Nanobody mutations at the surface of mouse FKBP7

The target is the FKBP-type domain of mouse FKBP7, a peptidyl-prolyl cis-trans isomerase. The site combines aromatic side chains on its strands with neighboring loops and a short stretch of helix. The binder is a nanobody with three recognition loops, CDR1, CDR2 and CDR3.

Target sequence: GDLLNAHYDGYLAKDGSKFYCSRTQDEGHPKWFVLGVGHVIKGLDIAMMDMCPGEKRKVIIPPSFAYGKEGYAEGKIPPNATLMFEIELYAVT

Starting nanobody: QVQLVESGGGLVQAGGSLRLSCAASGLRFGLYGMGWFRQAPGKEREFVAAIDIMDLANYADSVKGRFTISRDNSKNTQYLQMNSLKPEDTAVYYCAAKLTVYGYEEEDFDYWGQGTQVTVSS

A model of the two together, with the target as the first chain:
Amino acid sequence: GDLLNAHYDGYLAKDGSKFYCSRTQDEGHPKWFVLGVGHVIKGLDIAMMDMCPGEKRKVIIPPSFAYGKEGYAEGKIPPNATLMFEIELYAVT
Amino acid sequence: QVQLVESGGGLVQAGGSLRLSCAASGLRFGLYGMGWFRQAPGKEREFVAAIDIMDLANYADSVKGRFTISRDNSKNTQYLQMNSLKPEDTAVYYCAAKLTVYGYEEEDFDYWGQGTQVTVSS
């Protein structure tokens, strides 16, 4: 697993509501995470595997690669939710 | 290596509140999900709450609405605010950390603290 540095925003695809914005956390610093080890949801892992530093990408993630039939976070992510993420990759180390 | 150190446990009357803290060392900033488990005498250790790297939180049904998990990445610390405490909340509370996003079983957590006792008297 490579260590990636990215900003990303998460939306519920059904109504476009935003549930996460990395830019409002950690004084606006991009988030660090480890790729390919289950550190993030499967859809993000897959989407970022072939991204290069400087790349921006919008991805649609079906529930089977996100939080499935159970949902997540007390209903913030409903059951069977399709998600959309906007990703900006800064670095791979 | 990662070390997790709990604090804030103690004796409290039913209906009262406590705030548990867990300071981590050896973790990279923002790389781990954090959680709490508890174990009452004679019982299996059970999941209480977890918060992931996106600050999305999950709770056991028995504590929903009463407990709130939070984290402060600048201090490498997570917190469990426990309100409206009941005698059945009496247990040793364990701080835990996980690399992976899915799963809330003991096996899904990679690092564990030594525990802090919470005793709720009637």
């Amino acid at each position: 697993g490579d260590l990636l540095n990215a900003h990303y925003d998460g939306y519920l695809a059904k109504d476009g509501s935003k549930f996460y914005c990395s830019r409002t956390q950690d004084e606006g610093h991009p988030k660090w995470f480890v790729l390919g080890v289950g550190h993030v949801i499967k859809g993000l892992d897959i989407a970022m595997m072939d991204m290069c530093p400087g790349e921006k990408r919008k991805v649609i993630i079906p529930p089977s690669f996100a939080y499935g039939k159970e949902g997540y976070a007390e209903g913030k992510i409903p059951p069977n939710a399709t998600l959309m993420f906007e990703i900006e990759l800064y670095a791979v180390t | 290596q990662v070390q997790l150190v709990e604090s804030g446990g103690g004796l409290v009357q039913a209906g009262g509140s406590l705030r548990l803290s867990c300071a981590a060392s050896g973790l990279r900033f923002g790389l781990y999900g954090m959680g709490w488990f508890r174990q009452a005498p004679g019982k299996e250790r059970e999941f209480v709450a977890a918060i992931d790297i996106m600050d999305l939180a999950n709770y056991a049904d028995s504590v929903k609405g009463r407990f709130t998990i939070s984290r402060d990445n600048s201090k490498n610390t997570q917190y469990l605010q426990m309100n409206s405490l009941k005698p059945e909340d009496t247990a040793v509370y364990y701080c835990a950390a996980k690399l992976t996003v899915y799963g809330y079983e003991e096996e899904d957590f990679d690092y564990w603290g030594q525990g802090t006792q919470v005793t709720v008297s009637s």

Residues are numbered sequentially along each chain, not by an antibody scheme, and all mutations are in the binder. None of these binders has been made or tested, so every structure and outcome is a prediction.

1. Problem: How does Met54 to Leu, in CDR2, compare with the starting design in predicted affinity? Solution: It falls far short. Met54 rests against target Tyr8 and Tyr20, and with leucine no reliable binding arrangement emerges. Both side chains are hydrophobic, but flexible, unbranched methionine may fit these rings better.

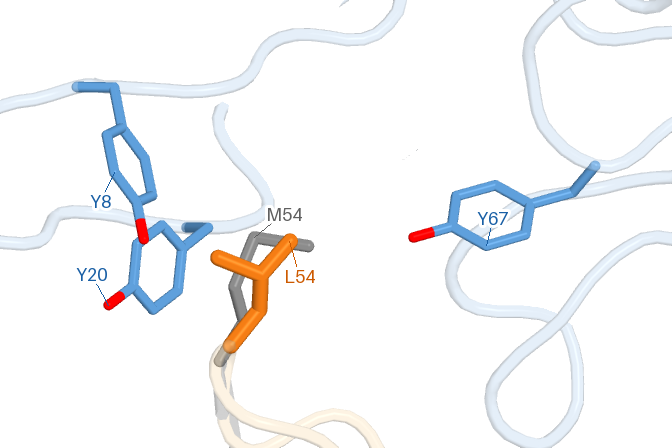
Met54 to Leu near target Tyr8, Tyr20 and Tyr67, with the old side chain gray, the new one orange and target residues blue. Each close-up shows one of several predicted models, with close polar atoms joined by dashes; the text follows the consensus of the predictions, so the two can differ.

2. Problem: Is Ile53 to Leu with Ala57 to Arg, both in CDR2, predicted to bind better, worse or the same? Solution: Much worse. Ile53 makes a backbone hydrogen bond to target Lys31, while Ala57 grazes target Ala73 and Glu74. Arginine could in principle pair with that glutamate, but the complex becomes uncertain, and neither mutation can be singled out.

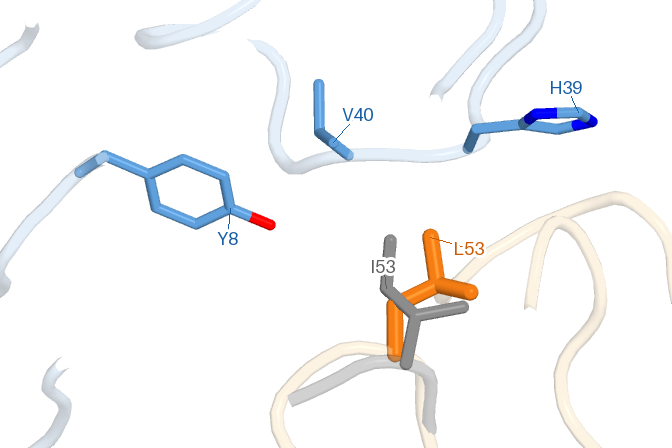
Ile53 to Leu near target Tyr8, His39 and Val40.

3. Problem: How does Gly30 to Phe in CDR1, with Val101 to Ala in CDR3, fare in the predictions? Solution: It fares far worse. Gly30 only brushes target Trp32, whereas Val101 bonds backbone to backbone with target Gly38 and nestles against His39, Val40 and Ile41. The candidate has no dependable placement. Alanine may leave a hollow, or phenylalanine may strain CDR1.

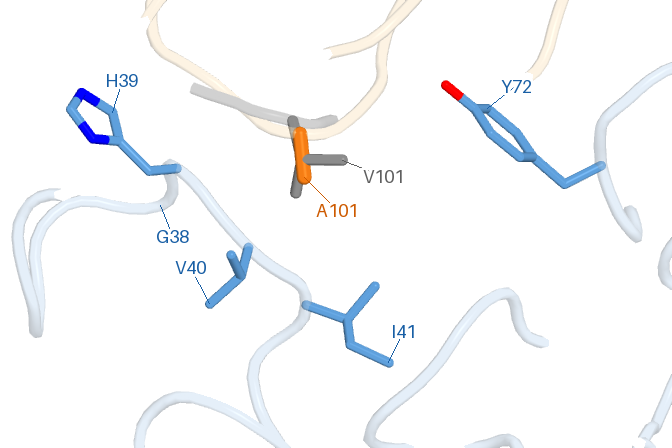
Val101 to Ala near target Gly38, His39, Val40 and Ile41.

4. Problem: Would Ile53 to Leu with Met54 to Ile be worth keeping for binding? Solution: No, predicted binding declines sharply. The original pair links CDR2 to target Lys31, Tyr8 and Tyr20, and the new pair cannot be positioned with confidence. Both sites stay hydrophobic, suggesting that shape matters in at least one.

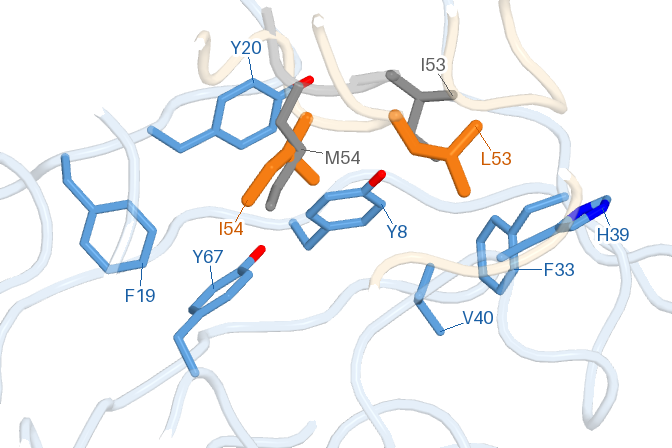
Ile53 to Leu and Met54 to Ile near target Tyr8, Tyr20, Phe33 and Val40.

5. Problem: How does Leu31 to Phe in CDR1, with Asn58 to Ile in CDR2, compare in predicted affinity? Solution: It falls well below the starting design. Leu31 lies against target Trp32 and His39, with a backbone hydrogen bond to the latter. Asn58 touches target Tyr72 and hydrogen-bonds to the Ala73 backbone. No trustworthy complex remains; the ring may be too bulky, and isoleucine's side chain cannot hydrogen-bond.

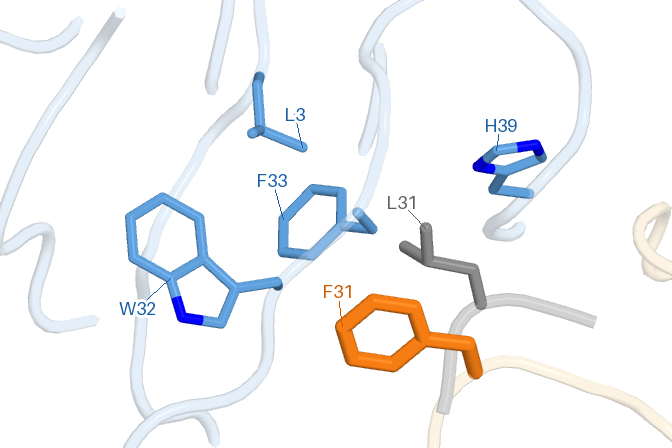
Leu31 to Phe near target Trp32, Phe33 and His39.

6. Problem: Is Thr100 to Asn with Tyr102 to Leu, both in CDR3, predicted to be better, worse or the same? Solution: Worse. Thr100 sits against target Gly38, while asparagine only skims Val37, Gly38 and His39. Tyr102 contacts target Ile41 and hydrogen-bonds to the Lys42 and Ala66 backbones; leucine instead meets Tyr67 and Tyr72. Losing those bonds may contribute, though neither mutation is isolated.

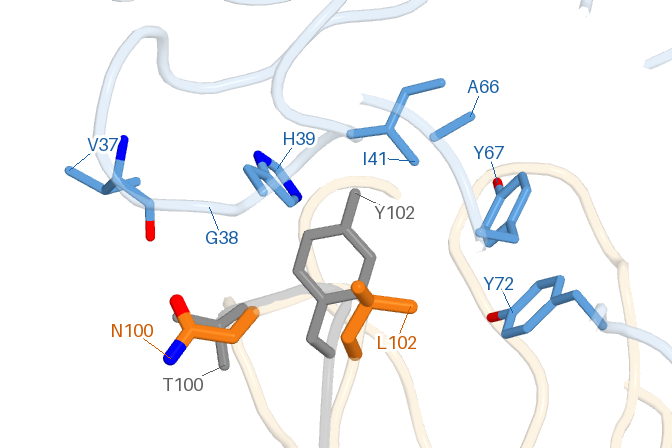
Tyr102 to Leu and Thr100 to Asn near target Gly38, Ile41, Ala66, Tyr67 and Tyr72.

7. Problem: How does Tyr32 to Glu, in CDR1, fare in predicted binding? Solution: It fares much worse. Binder Tyr32 has no lasting contact with the target, yet glutamate leaves the binding mode unresolved. Contacts do not explain this; the tyrosine may support the binder's own loops.

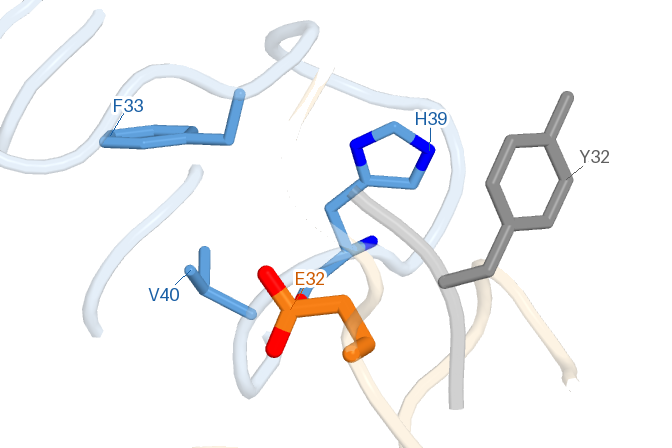
Tyr32 to Glu near target Phe33, His39 and Val40.

8. Problem: Would Asn58 to Tyr be worth adopting? Solution: No, predicted binding drops steeply, and no credible arrangement is found. The small amide of Asn58 can lie beside target Tyr72 while bonding to the Ala73 backbone. Tyrosine probably cannot reproduce that geometry, and isoleucine lacks the polar group altogether.

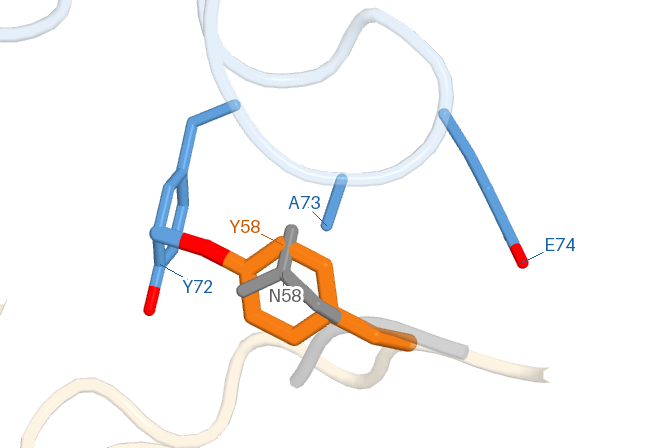
Asn58 to Tyr near target Tyr72, Ala73 and Glu74.

9. Problem: How does Tyr32 to His compare with the starting design in predicted affinity? Solution: It falls far short. Histidine keeps an aromatic ring but, like glutamate, yields no settled complex. With no direct contact to lose, both results suggest a structural role for the larger tyrosine ring.

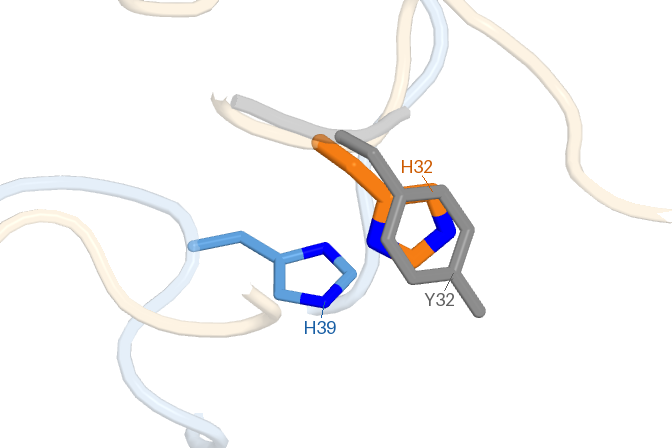
Tyr32 to His near target His39.

10. Problem: Is Gly33 to Asn in CDR1, with Glu105 to Arg in CDR3, predicted to be better, worse or the same? Solution: Much better. Neither original residue consistently touches the target. Asn33 now brushes target His39, and Arg105 still makes no stable contact, so contacts explain little. Altered loop shape or the charge reversal might help, but the credit cannot be divided. Both mutations carry forward in the best design so far.

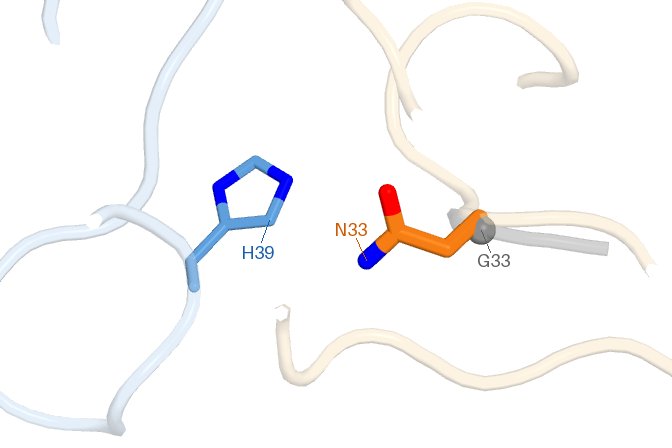
Gly33 to Asn near target His39.

11. Problem: How does Leu31 to Tyr with Leu56 to Asp fare against the best design so far? Solution: It is predicted to fare far worse, with no reliable placement. Leu31 contacts target Trp32 and bonds through its backbone to His39. Leu56, in CDR2, lies among target Phe19, Tyr72, Ala73 and Lys76. Crowding at the first position or a charge in the largely nonpolar second could be responsible.

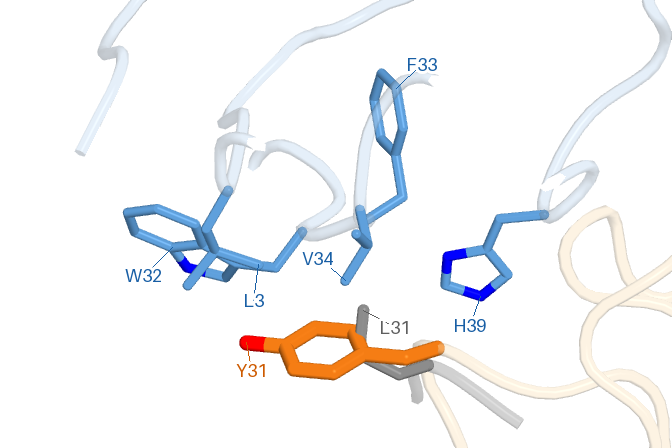
Leu31 to Tyr near target Trp32, Phe33 and His39.

12. Problem: Would Asp52 to Lys with Leu56 to Tyr, both in CDR2, be worth keeping? Solution: No, predicted binding declines greatly. Asp52 touches and hydrogen-bonds to target Tyr72, which Leu56 also contacts. The candidate's position on the target is uncertain. Lysine cannot accept a hydrogen bond as aspartate does, and tyrosine may overfill the leucine's space.

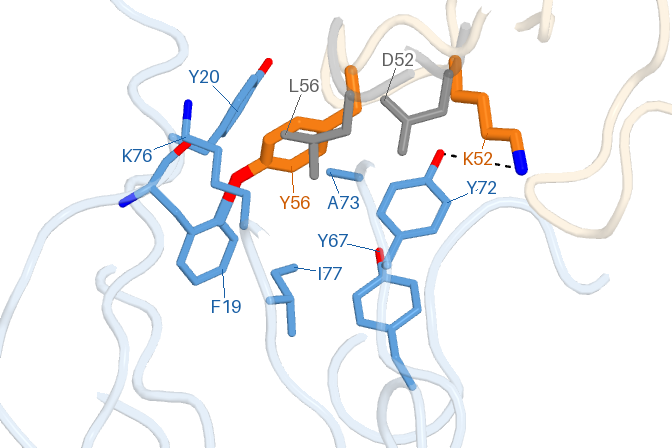
Leu56 to Tyr and Asp52 to Lys near target Phe19, Tyr72, Ala73 and Lys76.

13. Problem: How does Tyr104 to Val, in CDR3, compare with the best design so far in predicted affinity? Solution: It falls short. Tyr104 lightly touches target Tyr72, while valine holds no contact. Elsewhere, Met54 gains contact with target Phe85, and Ile53 loses a contact it has by now with target Phe33. The large ring may help position the neighboring loops.

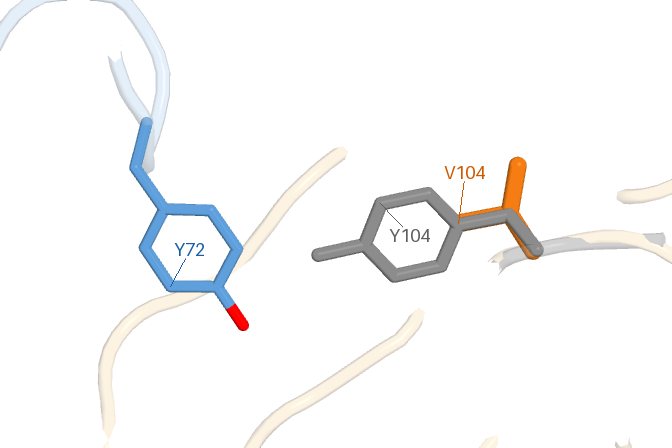
Tyr104 to Val near target Tyr72.

14. Problem: Is Ala57 to Tyr with Tyr102 to Ile predicted to be better, worse or the same? Solution: Much worse. Like alanine, Tyr57 only grazes target Ala73 and Glu74. Tyr102 here contacts target Ile41 and Tyr67 and bonds to the Ala66 backbone, whereas isoleucine keeps only Tyr67. As with leucine, the missing ring and hydroxyl are plausible causes, but the second mutation prevents firm attribution.

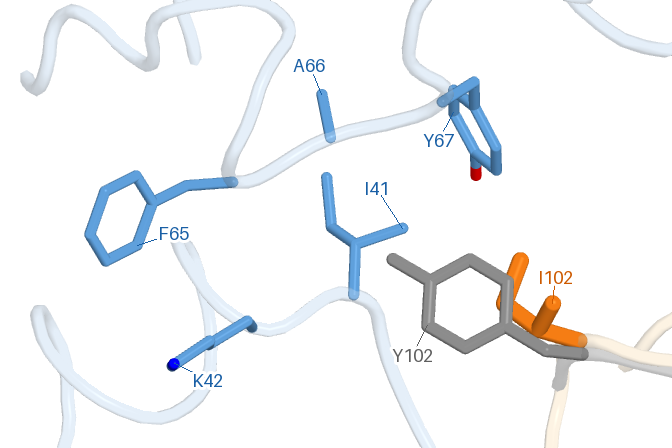
Tyr102 to Ile near target Ile41, Ala66 and Tyr67.

15. Problem: How does Leu56 to Glu fare in the predictions? Solution: It fares far worse, giving no convincing complex. Although target Lys76 offers a possible charge partner, leucine also covers Phe19, Tyr72 and Ala73. Together with the aspartate and tyrosine candidates, this suggests a space suited to a medium-sized nonpolar side chain.

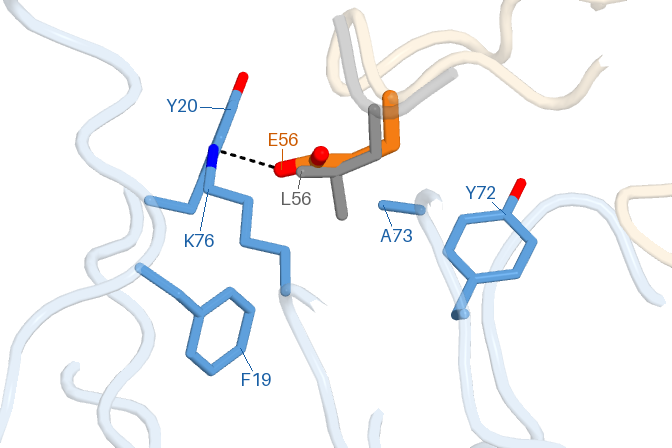
Leu56 to Glu near target Phe19, Tyr72, Ala73 and Lys76.

16. Problem: Would Thr100 to Ser be worth keeping? Solution: No, predicted binding declines. Serine trades threonine's packing against target Gly38 for a hydrogen bond to its backbone. Tyr102 gains a bond to the target Lys42 backbone but loses Ile41 and its bond to Ala66, and Ile53 loses target Phe33. Threonine's branched shape, which asparagine also lacks next to the backbone, may steady CDR3.

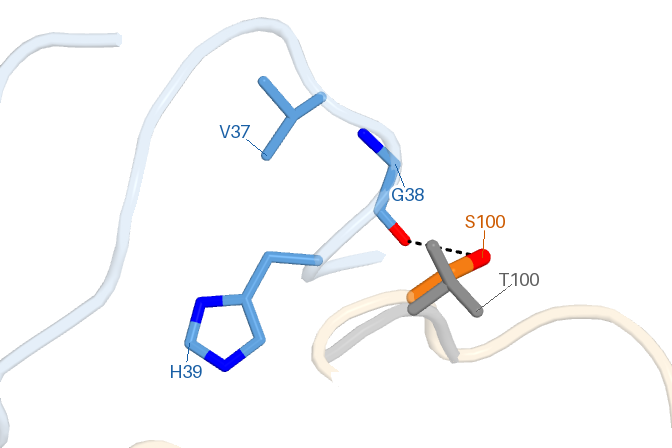
Thr100 to Ser near target Val37, Gly38 and His39.

17. Problem: How does Arg28 to Pro, in CDR1, compare with the best design so far in predicted affinity? Solution: It outperforms that design and carries forward. Arginine skims target Leu3 and Trp32, while proline makes no persistent contact. Tyr102 gains a hydrogen bond to the target Lys42 backbone, this time without the losses seen with Ser100. Proline may also stiffen CDR1 in a useful shape.

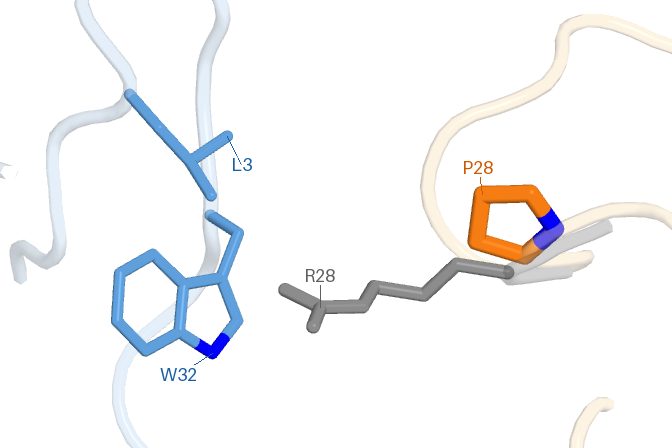
Arg28 to Pro near target Leu3 and Trp32.

18. Problem: Is Met54 to Leu with Val101 to Ile predicted to be better, worse or the same? Solution: Much worse. In this background Leu54 keeps methionine's contacts with target Tyr8 and Tyr20. Ile101 retains the backbone bond to target Gly38 and contacts with His39 and Val40, but exchanges Ile41 for Tyr67. These modest shifts hardly explain so large a decline. Leu54 also did badly alone, so the effect of Ile101 is unknown.

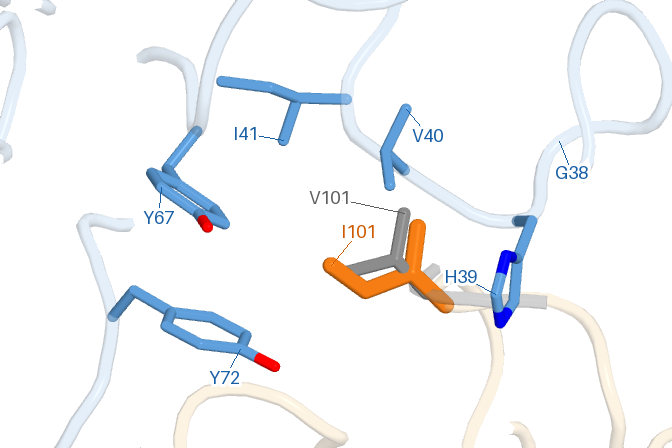
Val101 to Ile near target Gly38, His39, Val40, Ile41 and Tyr67.

The best design overall is candidate 17, which carries Arg28 to Pro, Gly33 to Asn and Glu105 to Arg. It is predicted to bind far better than the starting design, with a confidently modelled interface.

Final nanobody: QVQLVESGGGLVQAGGSLRLSCAASGLPFGLYNMGWFRQAPGKEREFVAAIDIMDLANYADSVKGRFTISRDNSKNTQYLQMNSLKPEDTAVYYCAAKLTVYGYREEDFDYWGQGTQVTVSS

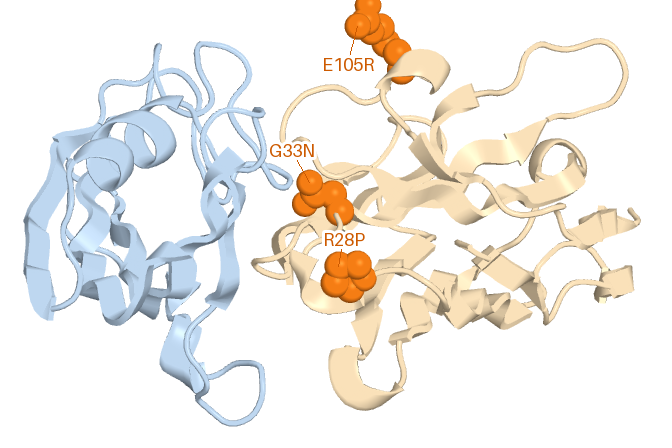
The final complex, with the target pale blue, the binder pale orange and the side chains that differ from the start as orange spheres.

The predictions favor a CDR2 that fits the target's aromatic surface closely: flexible Met54 against Tyr8 and Tyr20, nonpolar Leu56 between Phe19 and Tyr72, and small polar Asn58 at the Ala73 backbone. Binder Asp52 bonds to target Tyr72, and Ile53 meets target Lys31 and Phe33. Around them, binder Asp55 and Asn73 bond to target Gln25 and Asp26 respectively, while binder Tyr59 and Lys64 engage target Glu74, though these four were never varied.

Along the target's Gly38 to Lys42 stretch, the predictions favor branched Thr100, compact hydrophobic Val101, and Tyr102, whose ring and hydroxyl suit Ile41 and the Lys42 and Ala66 backbones. Binder Leu31 and Leu99 both meet target His39. Support for Leu31, Asp52, Ile53, Val101 and Tyr102 comes from their contacts and from paired mutations only.

The predictions argue against a negative charge at binder position 56, a bulky ring at 58, even mild substitutions at 54 or 100, and replacing Tyr32 or Tyr104 merely because they make little contact. The predicted gains come from Pro28 and the Asn33 and Arg105 pair, which scarcely touch the target, so the favored approach is to preserve the contact residues and adjust the loops around them.